User: The target is an Lrp/AsnC family transcriptional regulator from a Verrucomicrobiota bacterium.

Target sequence: MDSTDLKILALIQNDARVAHATVGERLGLTAPAVHARIKRLEREGIIRGYLTSIDPEAVNQNLLAFVRVTNNATGGAEEKFEAFIREESNILECHDISGEDSYLLKIRVDSPSSLRQLLARIRDFPGVERTVTSISLCTIKESGGPPLARESSAVEETETMIDRSERA

Starting minibinder: GRRAHWFTFDEDKDPELHKKFARAAKDLDFKEAKRLFKELFGDDADDFTPEQQFLIFITFIAFYFDDDDDIDFDDYYRRFRRFQ

Backbone model:
């Protein structure tokens, strides 16, 4: 992966629908050359897919909670819990965090009642000892993609400063 | 944005205080519910907007009473706001 690939990734992370010709104009490439690089990045698994950013309030999923689950299960019981997690659409993220065998869950639901019901199902798994729930009241920032290299930052600064035609 | 950004509850911590608050809120005893809310959240209690307080109230009701589906939350909100 070269610096041109990183610049392409930065542009499409910002707008996945950007025209390849537009990307080419910014980077000094032809549209077919941009297309070929993107297809290679997809084939290599560097681009894992394309996702739509959806307003949770518009789809009645605006209650955001983070739940720490203390799970002291042994044997195969963790596998059943993790399988449930993978299948539950209201659980957006699950991370195994250090310490007392804790998971950190990111959850979106439509109501406190739905949250309670989901937590009750979580607590019914063998080995789940404790849940601690933090309900978000205000989201300051929520980003899905990883940070990109310095050249990606330069591209963003250039785009953000599009009205800086007076650069000397 | 500088006020409360989340609230946290641990179901194993102070369960009797949680239940008292939830009961007062469910019974529309807003004077007692506000007093218990201050006990629960201390100085942070003043950082919640009325809308955030309402969310906290109905969350505690939902968590401690299985029959919360019987509550008309539009009517509850109207009564809650009138008390404010």
């Amino acid at each position: 992966m070269d610096s041109t690939d990183l610049k392409i990734l930065a542009l499409i992370q910002n707008d996945a629908r950007v025209a390849h010709a537009t990307v080419g104009e910014r980077l000094g490439l032809t549209a077919p050359a941009v297309h070929a690089r993107i297809k290679r990045l997809e084939r290599e698994g560097i681009i894992r897919g394309y996702l739509t950013s959806i307003d949770p309030e518009a789809v009645n999923q605006n209650l955001l909670a983070f739940v720490r689950v203390t799970n002291n299960a042994t044997g195969g019981a963790e596998e059943k819990f993790e399988a449930f997690i993978r299948e539950e659409s209201n659980i957006l993220e699950c991370h195994d965090i250090s310490g007392e065998d804790s998971y950190l869950l990111k959850i979106r639901v439509d109501s406190p009642s739905s949250l309670r019901q989901l937590l009750a199902r979580i607590r019914d798994f063998p080995g789940v000892e404790r849940t601690v729930t933090s309900i978000s009241l205000c989201t300051i920032k929520e980003s899905g993609g990883p940070p990109l290299a310095r050249e990606s930052s330069a591209v963003e600064e250039t785009e953000t400063m599009i009205d800086r035609s007076e650069r000397a | 944005g500088r006020r409360a950004h989340w609230f946290t509850f641990d179901e194993d911590k102070d369960p009797e205080l949680h239940k008292k608050f939830a009961r007062a809120a469910k019974d529309l005893d807003f004077k007692e519910a506000k007093r218990l809310f201050k006990e629960l959240f201390g100085d942070d209690a003043d950082d919640f907007t009325p809308e955030q307080q309402f969310l906290i109230f109905i969350t505690f009701i939902a968590f401690y009473f299985d029959d919360d589906d019987d509550i008309d939350f539009d009517d509850y909100y109207r009564r809650f706001r009138r008390f404010q």

All structures and binding changes here are a computational model's predictions, not measurements.

The first mutant combines D10E and Q52R. How does it fare?

Advisor: The binder's Asp10, in strand 1, forms a salt bridge with target Arg130 and rests on Val132, while Gln52, in helix 4, packs against target Leu137. Predicted affinity is far lower, so the starting design remains the reference. No reliable pose emerges. Longer, charged side chains may fit poorly, but either change could be responsible.

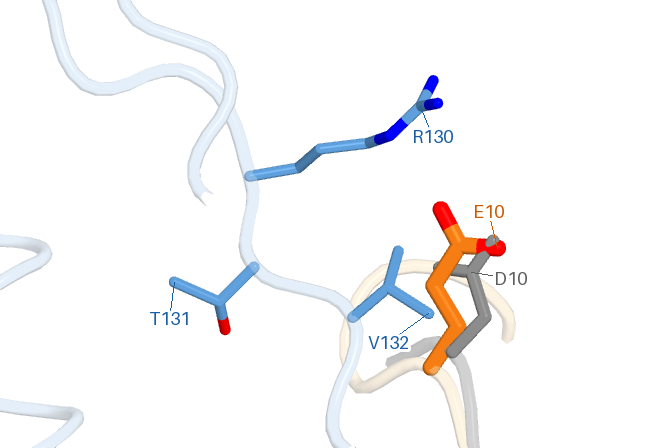
D10E beside target Arg130, Thr131 and Val132, with the old side chain gray, the new one orange and target residues blue. These views use one predicted model apiece and draw its polar contacts as dashes; only those that persist from model to model count as bonds in the text.

User: What about T8S with F63G?

Advisor: Thr8, in strand 1, hydrogen-bonds to target Ser134, and Phe63, in helix 4, lies against target Leu115, Arg116 and Leu119. This mutant is predicted to bind worse and is dropped. Its placement is uncertain, though glycine plausibly leaves the leucines uncovered and loosens the helix.

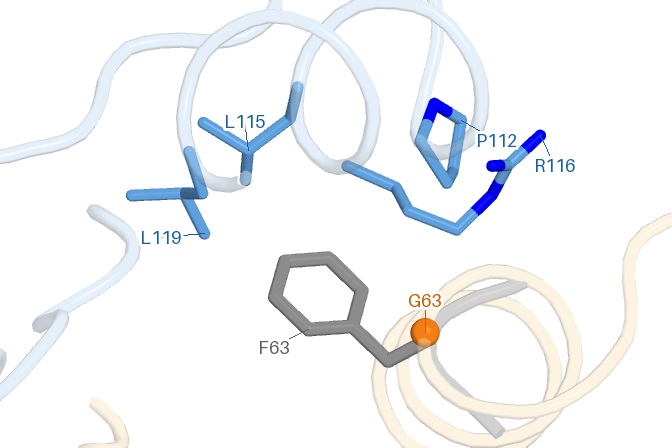
F63G with target Pro112, Leu115, Arg116 and Leu119.

User: And W6E with L55W?

Advisor: Trp6, in strand 1, grazes target Ser134 through Leu137. Leu55, in helix 4, brushes target Leu63, Pro112, Ile135 and Leu137. By the model, binding is much less likely, and the reference stays. With no dependable pose, crowding by the new tryptophan is only a guess.

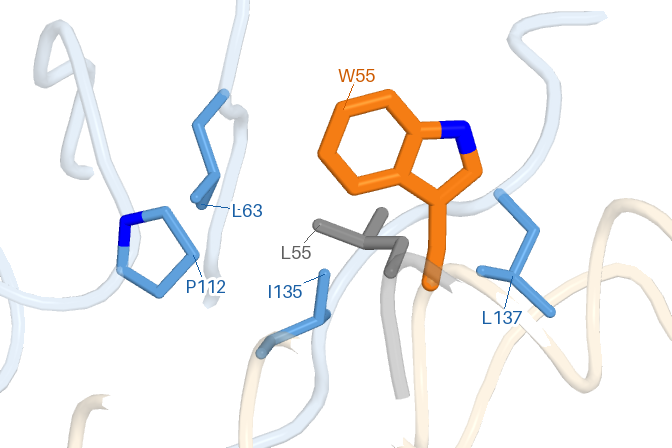
L55W among target Leu63, Pro112, Ile135 and Leu137.

User: How about W6S with D66P?

Advisor: Trp6 only skims the target's strand, while Asp66, in the loop after helix 4, has a salt bridge to target Arg116. Predicted affinity is much higher, and this becomes the reference. Ser6 lightly touches target Ile135 through Leu137, and Pro66 packs against Arg116. Proline may steady the loop, or serine may shed unhelpful bulk; their effects cannot be separated.

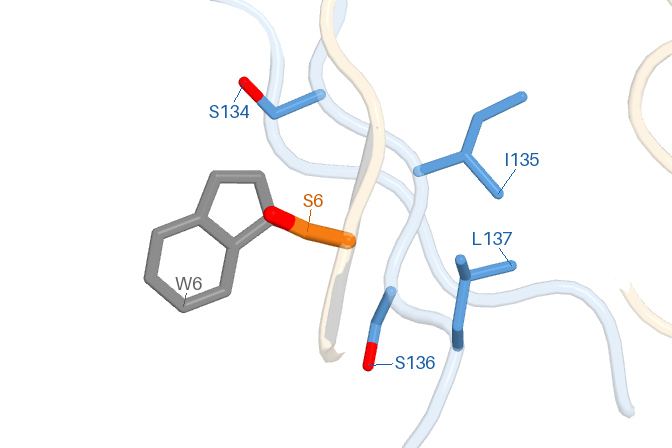
W6S alongside target Ser134, Ile135, Ser136 and Leu137.

User: What do Q52Y and L55F do?

Advisor: In helix 4, Gln52 rests on target Leu137, and Leu55 just reaches the hydrophobic patch around it. The mutant is predicted to bind worse, so neither change is kept. Both new rings pack on Leu137, but binder Ile58 loses target Pro112, suggesting that the bulk nudges the helix out of place.

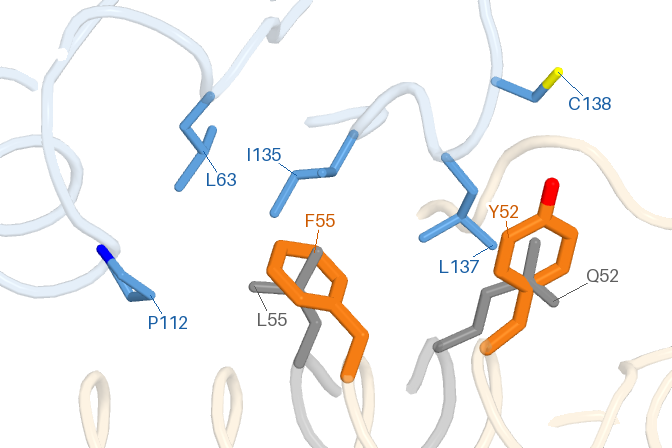
L55F and Q52Y near target Leu63, Pro112, Ile135, Leu137 and Cys138.

User: Suppose the changes are H5R and D47N?

Advisor: His5, in the loop before strand 1, makes backbone hydrogen bonds with target Leu137 and Cys138. Asp47, in helix 3, has no lasting target contact. Predicted affinity falls, and the reference stands. Arg5 packs on Cys138 and Ile140 but keeps its backbone bonding only to Leu137. Binder Thr8, Phe9 and Glu11 also lose contacts, so the strand may sit less snugly.

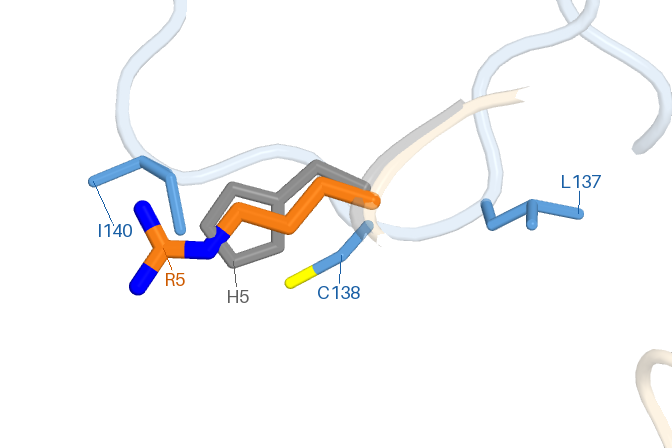
H5R with target Leu137, Cys138 and Ile140.

User: What happens with A62M and F63E?

Advisor: These helix 4 residues cover the target's helix, Ala62 at Pro112 and Phe63 at Leu115, Arg116 and Leu119. The model makes this mutant far less likely to bind, and it is discarded. The pose shifts: Met62 takes over Leu115 and Arg116, Glu63 grazes target Arg130 through Thr133, and binder His5 and Phe7 lose their backbone bonds to the target. A charge is probably unwelcome against the leucines, although methionine may contribute.

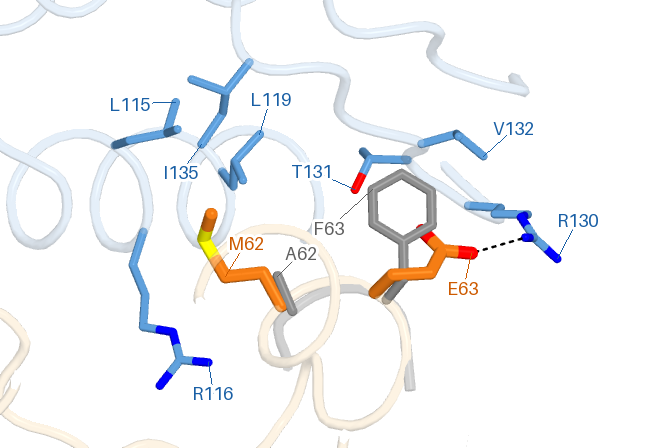
F63E and A62M, with the old binder laid onto the new pose, near target Leu115, Arg116, Leu119, Arg130, Thr131, Val132 and Ile135.

User: And A4P together with H5R?

Advisor: In the N-terminal loop, Ala4 brushes target Leu137, and His5 bonds to the backbone of Leu137 and Cys138. Binding is predicted to be worse, so the reference holds. Pro4 still brushes Leu137, while Arg5 retains the backbone bonds and packs on target Ile140. These contacts do not explain the decline.

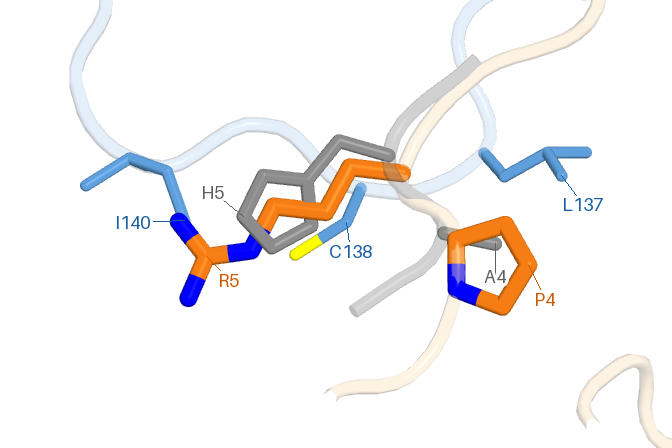
H5R and A4P beside target Leu137, Cys138 and Ile140.

User: How does E11Y with A62S compare?

Advisor: Glu11, just past strand 1, forms a salt bridge with target Arg123 and a hydrogen bond with Thr131. Ala62 sits on target Pro112. Predicted affinity is lower, and the mutant is set aside. Ser62 keeps that packing, with a backbone hydrogen bond to target Arg116. Tyr11 merely leans on Arg123, and binder Thr8 and Phe9 lose packing, so glutamate may help seat the strand.

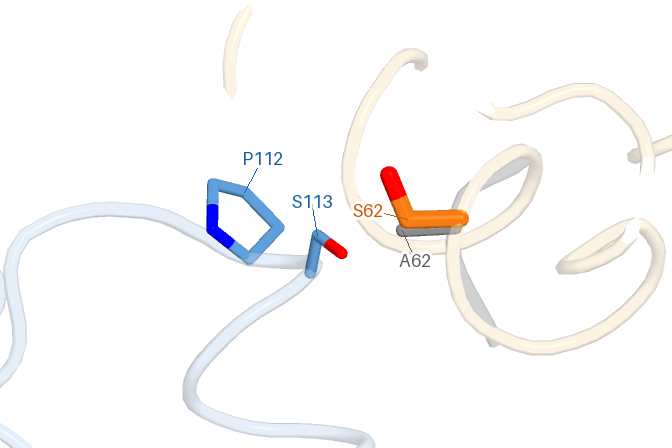
A62S next to target Pro112 and Ser113.

User: What about S6V and F7S?

Advisor: In strand 1, Ser6 touches the target only lightly, but Phe7 bonds to the backbone of target Ile135 and covers Ile135 and Leu137. The mutant is predicted to bind much worse and is not kept. No trustworthy pose results. Losing the ring over those hydrophobic residues is a plausible cause, though valine's part is unknown.

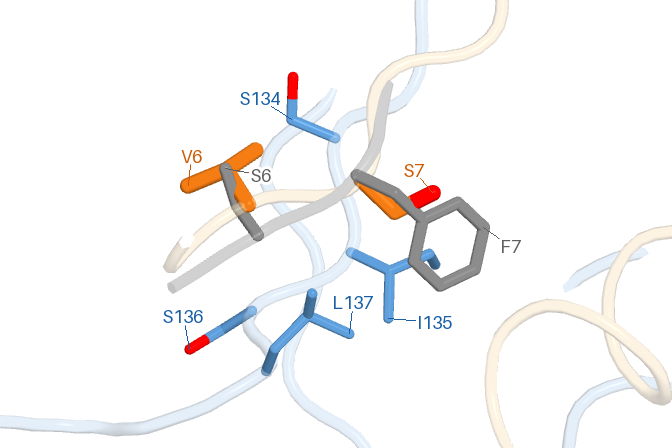
F7S and S6V along target Ser134, Ile135, Ser136 and Leu137.

User: And R3P with A4P?

Advisor: Both lie in the N-terminal loop, where Arg3 has no steady partner and Ala4 grazes target Leu137. This mutant is more likely to bind, by the model, and becomes the reference. Their contacts are essentially unchanged and do not explain the gain. Adjacent prolines might stiffen the approach to strand 1.

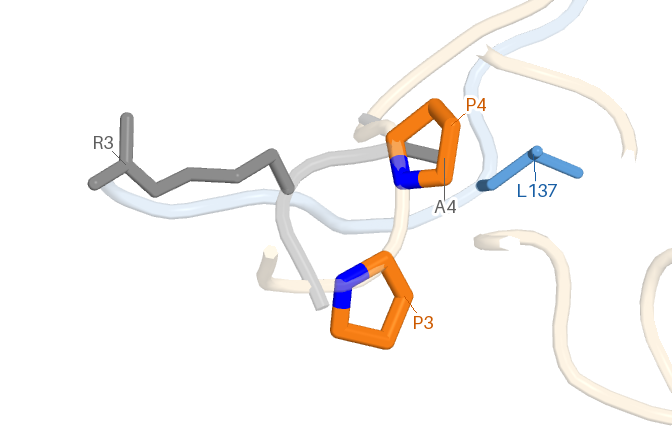
A4P and R3P near target Leu137.

User: What comes of F9M with D10S?

Advisor: In strand 1, Phe9 packs on target Thr133 and bonds to its backbone, while Asp10 engages target Arg130 and Val132. Predicted affinity drops sharply, leaving the reference in place. Met9 keeps only the backbone bond, and Ser10 hardly reaches Val132. Binder Asp12 switches from target Arg123 to Arg130, apparently a poor substitute for the lost packing and salt bridge.

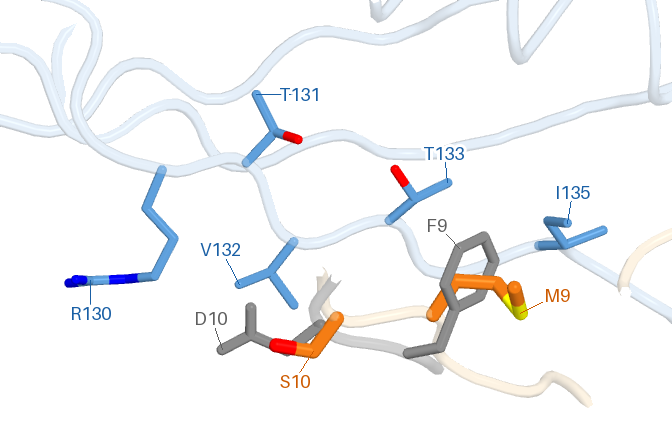
F9M and D10S with target Arg130, Thr131, Val132, Thr133 and Ile135.

User: How about D68S and F80Q?

Advisor: Neither Asp68, in a loop, nor Phe80, in helix 5, steadily contacts the target in the reference. Predicted binding is about the same, and the changes are not carried forward. The replacements make no lasting contact either, which probably explains the tolerance.

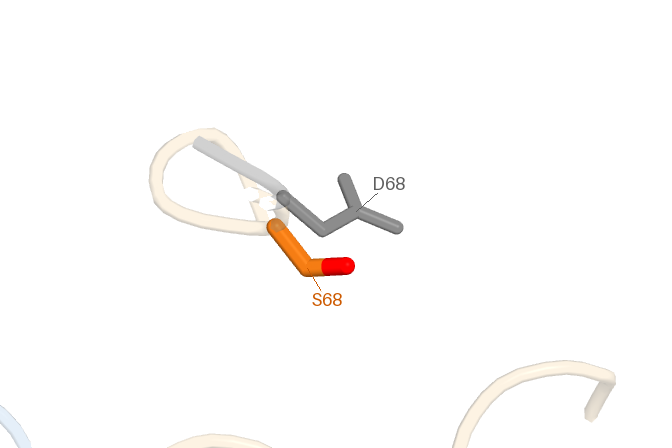
D68S, with no target residue close enough to be drawn.

User: What do Q52V and F63M do?

Advisor: In helix 4, Gln52 meets target Leu137, and Phe63 covers target Leu115, Arg116 and Leu119. The mutant is predicted to bind far worse, so the reference stays. Both replacements touch the same partners, leaving the loss unexplained. Flexible methionine may fill the site less well than a ring, or branched valine may strain the helix.

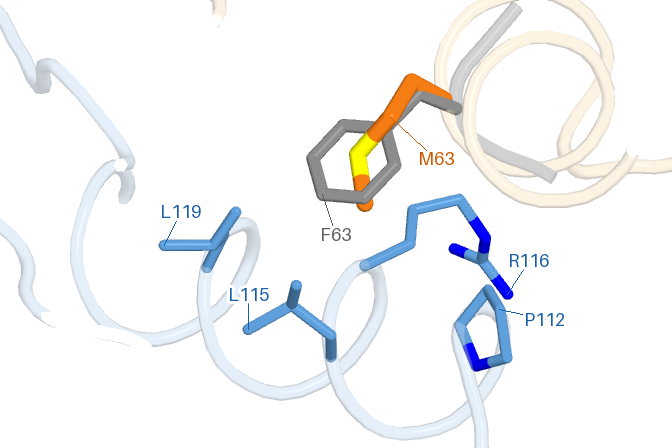
F63M against target Pro112, Leu115, Arg116 and Leu119.

User: And H5R paired with F54A?

Advisor: His5 bonds to the backbone of target Leu137 and Cys138 and packs on Cys138 and Ile140. Phe54, in helix 4, has no regular target contact. Predicted affinity is essentially unchanged, and the reference is retained. Arg5 reproduces histidine's contacts, Ala54 stays clear, and binder Asp69 gains a hydrogen bond to target Ser113. Arginine seems tolerable in this combination, without offering an advantage.

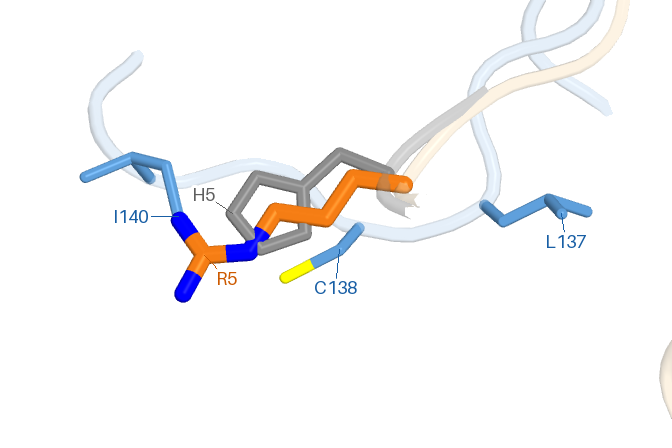
H5R beside target Leu137, Cys138 and Ile140.

User: What happens with F7I and F9L?

Advisor: Both strand 1 residues pair with the target's backbone, with Phe7 also packing on Ile135 and Leu137, and Phe9 on Thr133. By the model, the mutant is much less likely to bind, and it is dropped. The backbone bonds survive, but both side chains lose their packing. Hydrophobicity alone seems insufficient; the reach of one or both rings probably matters.

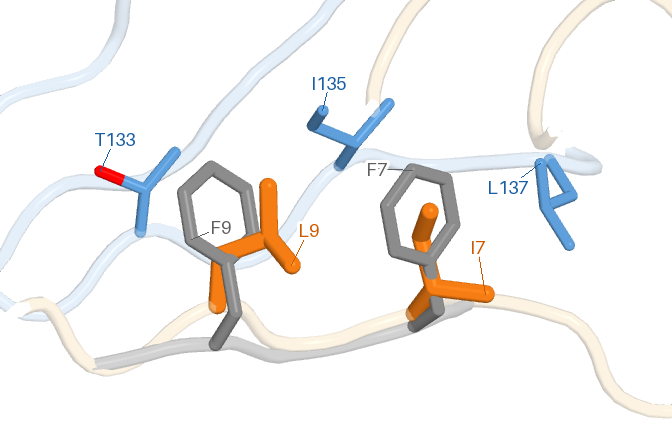
F7I and F9L with target Thr133, Ile135 and Leu137.

User: How does E11Y with A62Y fare?

Advisor: Glu11 hydrogen-bonds to target Thr131, while Ala62 rests on target Pro112 and bonds through its backbone to Arg116. Predicted affinity is lower, so the reference holds. Tyr11 lies on target Arg123, which loses its salt bridge to binder Asp12, and Tyr62 trades alanine's contacts for target Ser113. Either ring may be too large for its site.

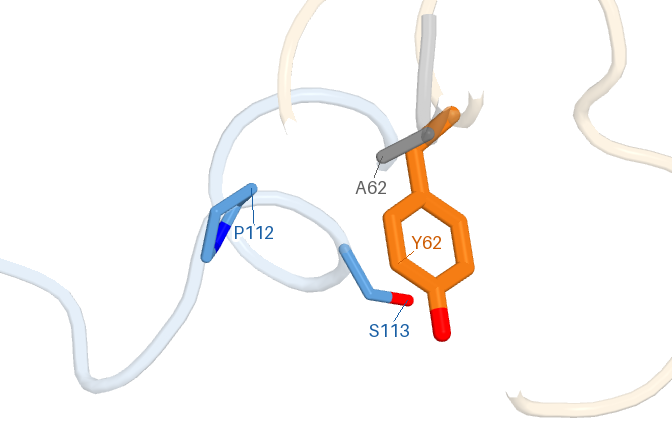
A62Y near target Pro112 and Ser113.

User: And E11H with I58F?

Advisor: Glu11 bonds to target Thr131, and Ile58, in helix 4, packs on target Pro112. This mutant is predicted to bind much worse and is not kept. Phe58 still meets Pro112, while His11 packs on target Arg123 and bonds to Thr131's backbone. Binder Thr8 and Phe9 lose packing, as in the Tyr11 mutants, suggesting that a ring here unsettles the strand. Phe58 may add to the loss.

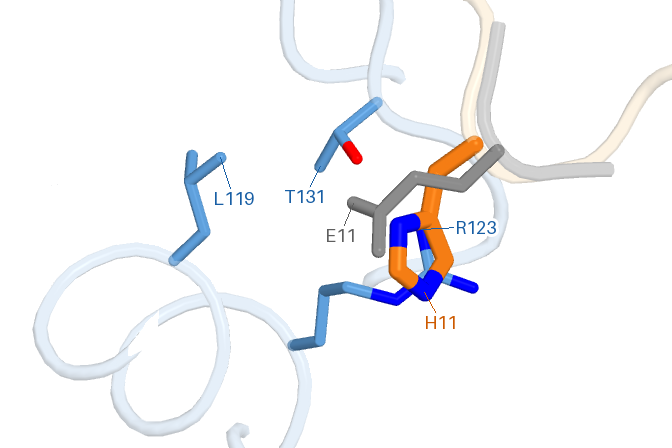
E11H with target Leu119, Arg123 and Thr131.

User: Which design is best overall, and what does this target want?

Advisor: The best carries R3P, A4P, W6S and D66P. It is predicted to bind far better than the starting design, with a confidently modelled interface.

Final sequence: GRPPHSFTFDEDKDPELHKKFARAAKDLDFKEAKRLFKELFGDDADDFTPEQQFLIFITFIAFYFPDDDDIDFDDYYRRFRRFQ

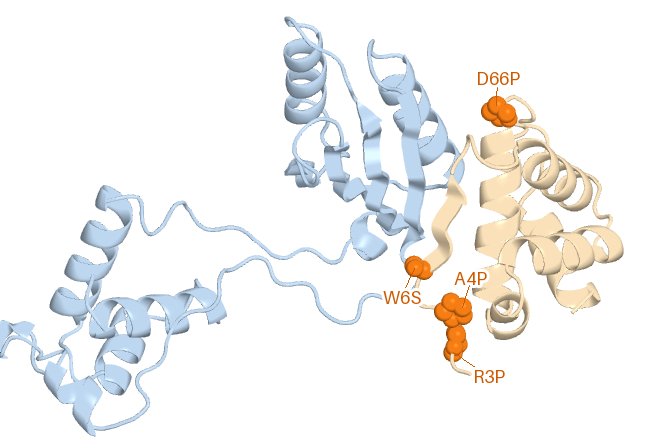
The final complex, with the target pale blue, the binder pale orange and side chains that differ from the start as orange spheres.

The predictions favor a binder whose His5, Phe7 and Phe9 pair with the target's backbone between Thr133 and Cys138. They favor aromatic rings at binder positions 7 and 9, Thr8 against target Ser134, and acidic residues at 10 to 12 facing target Arg130, Thr131 and Arg123.

In helix 4, they favor Phe63 over target Leu115, Arg116 and Leu119, compact Ile58, Thr59 and Ala62 around target Pro112, and Gln52 joining the loop's Phe48 on target Leu137. Prolines at binder positions 3, 4 and 66 and a small serine at 6 appear in the improved designs.

The predictions argue against replacing the phenylalanines at 7, 9 and 63, putting rings at 11, or adding bulk along helix 4's contact face. All these changes come in pairs, so the preferences at individual positions remain inferences.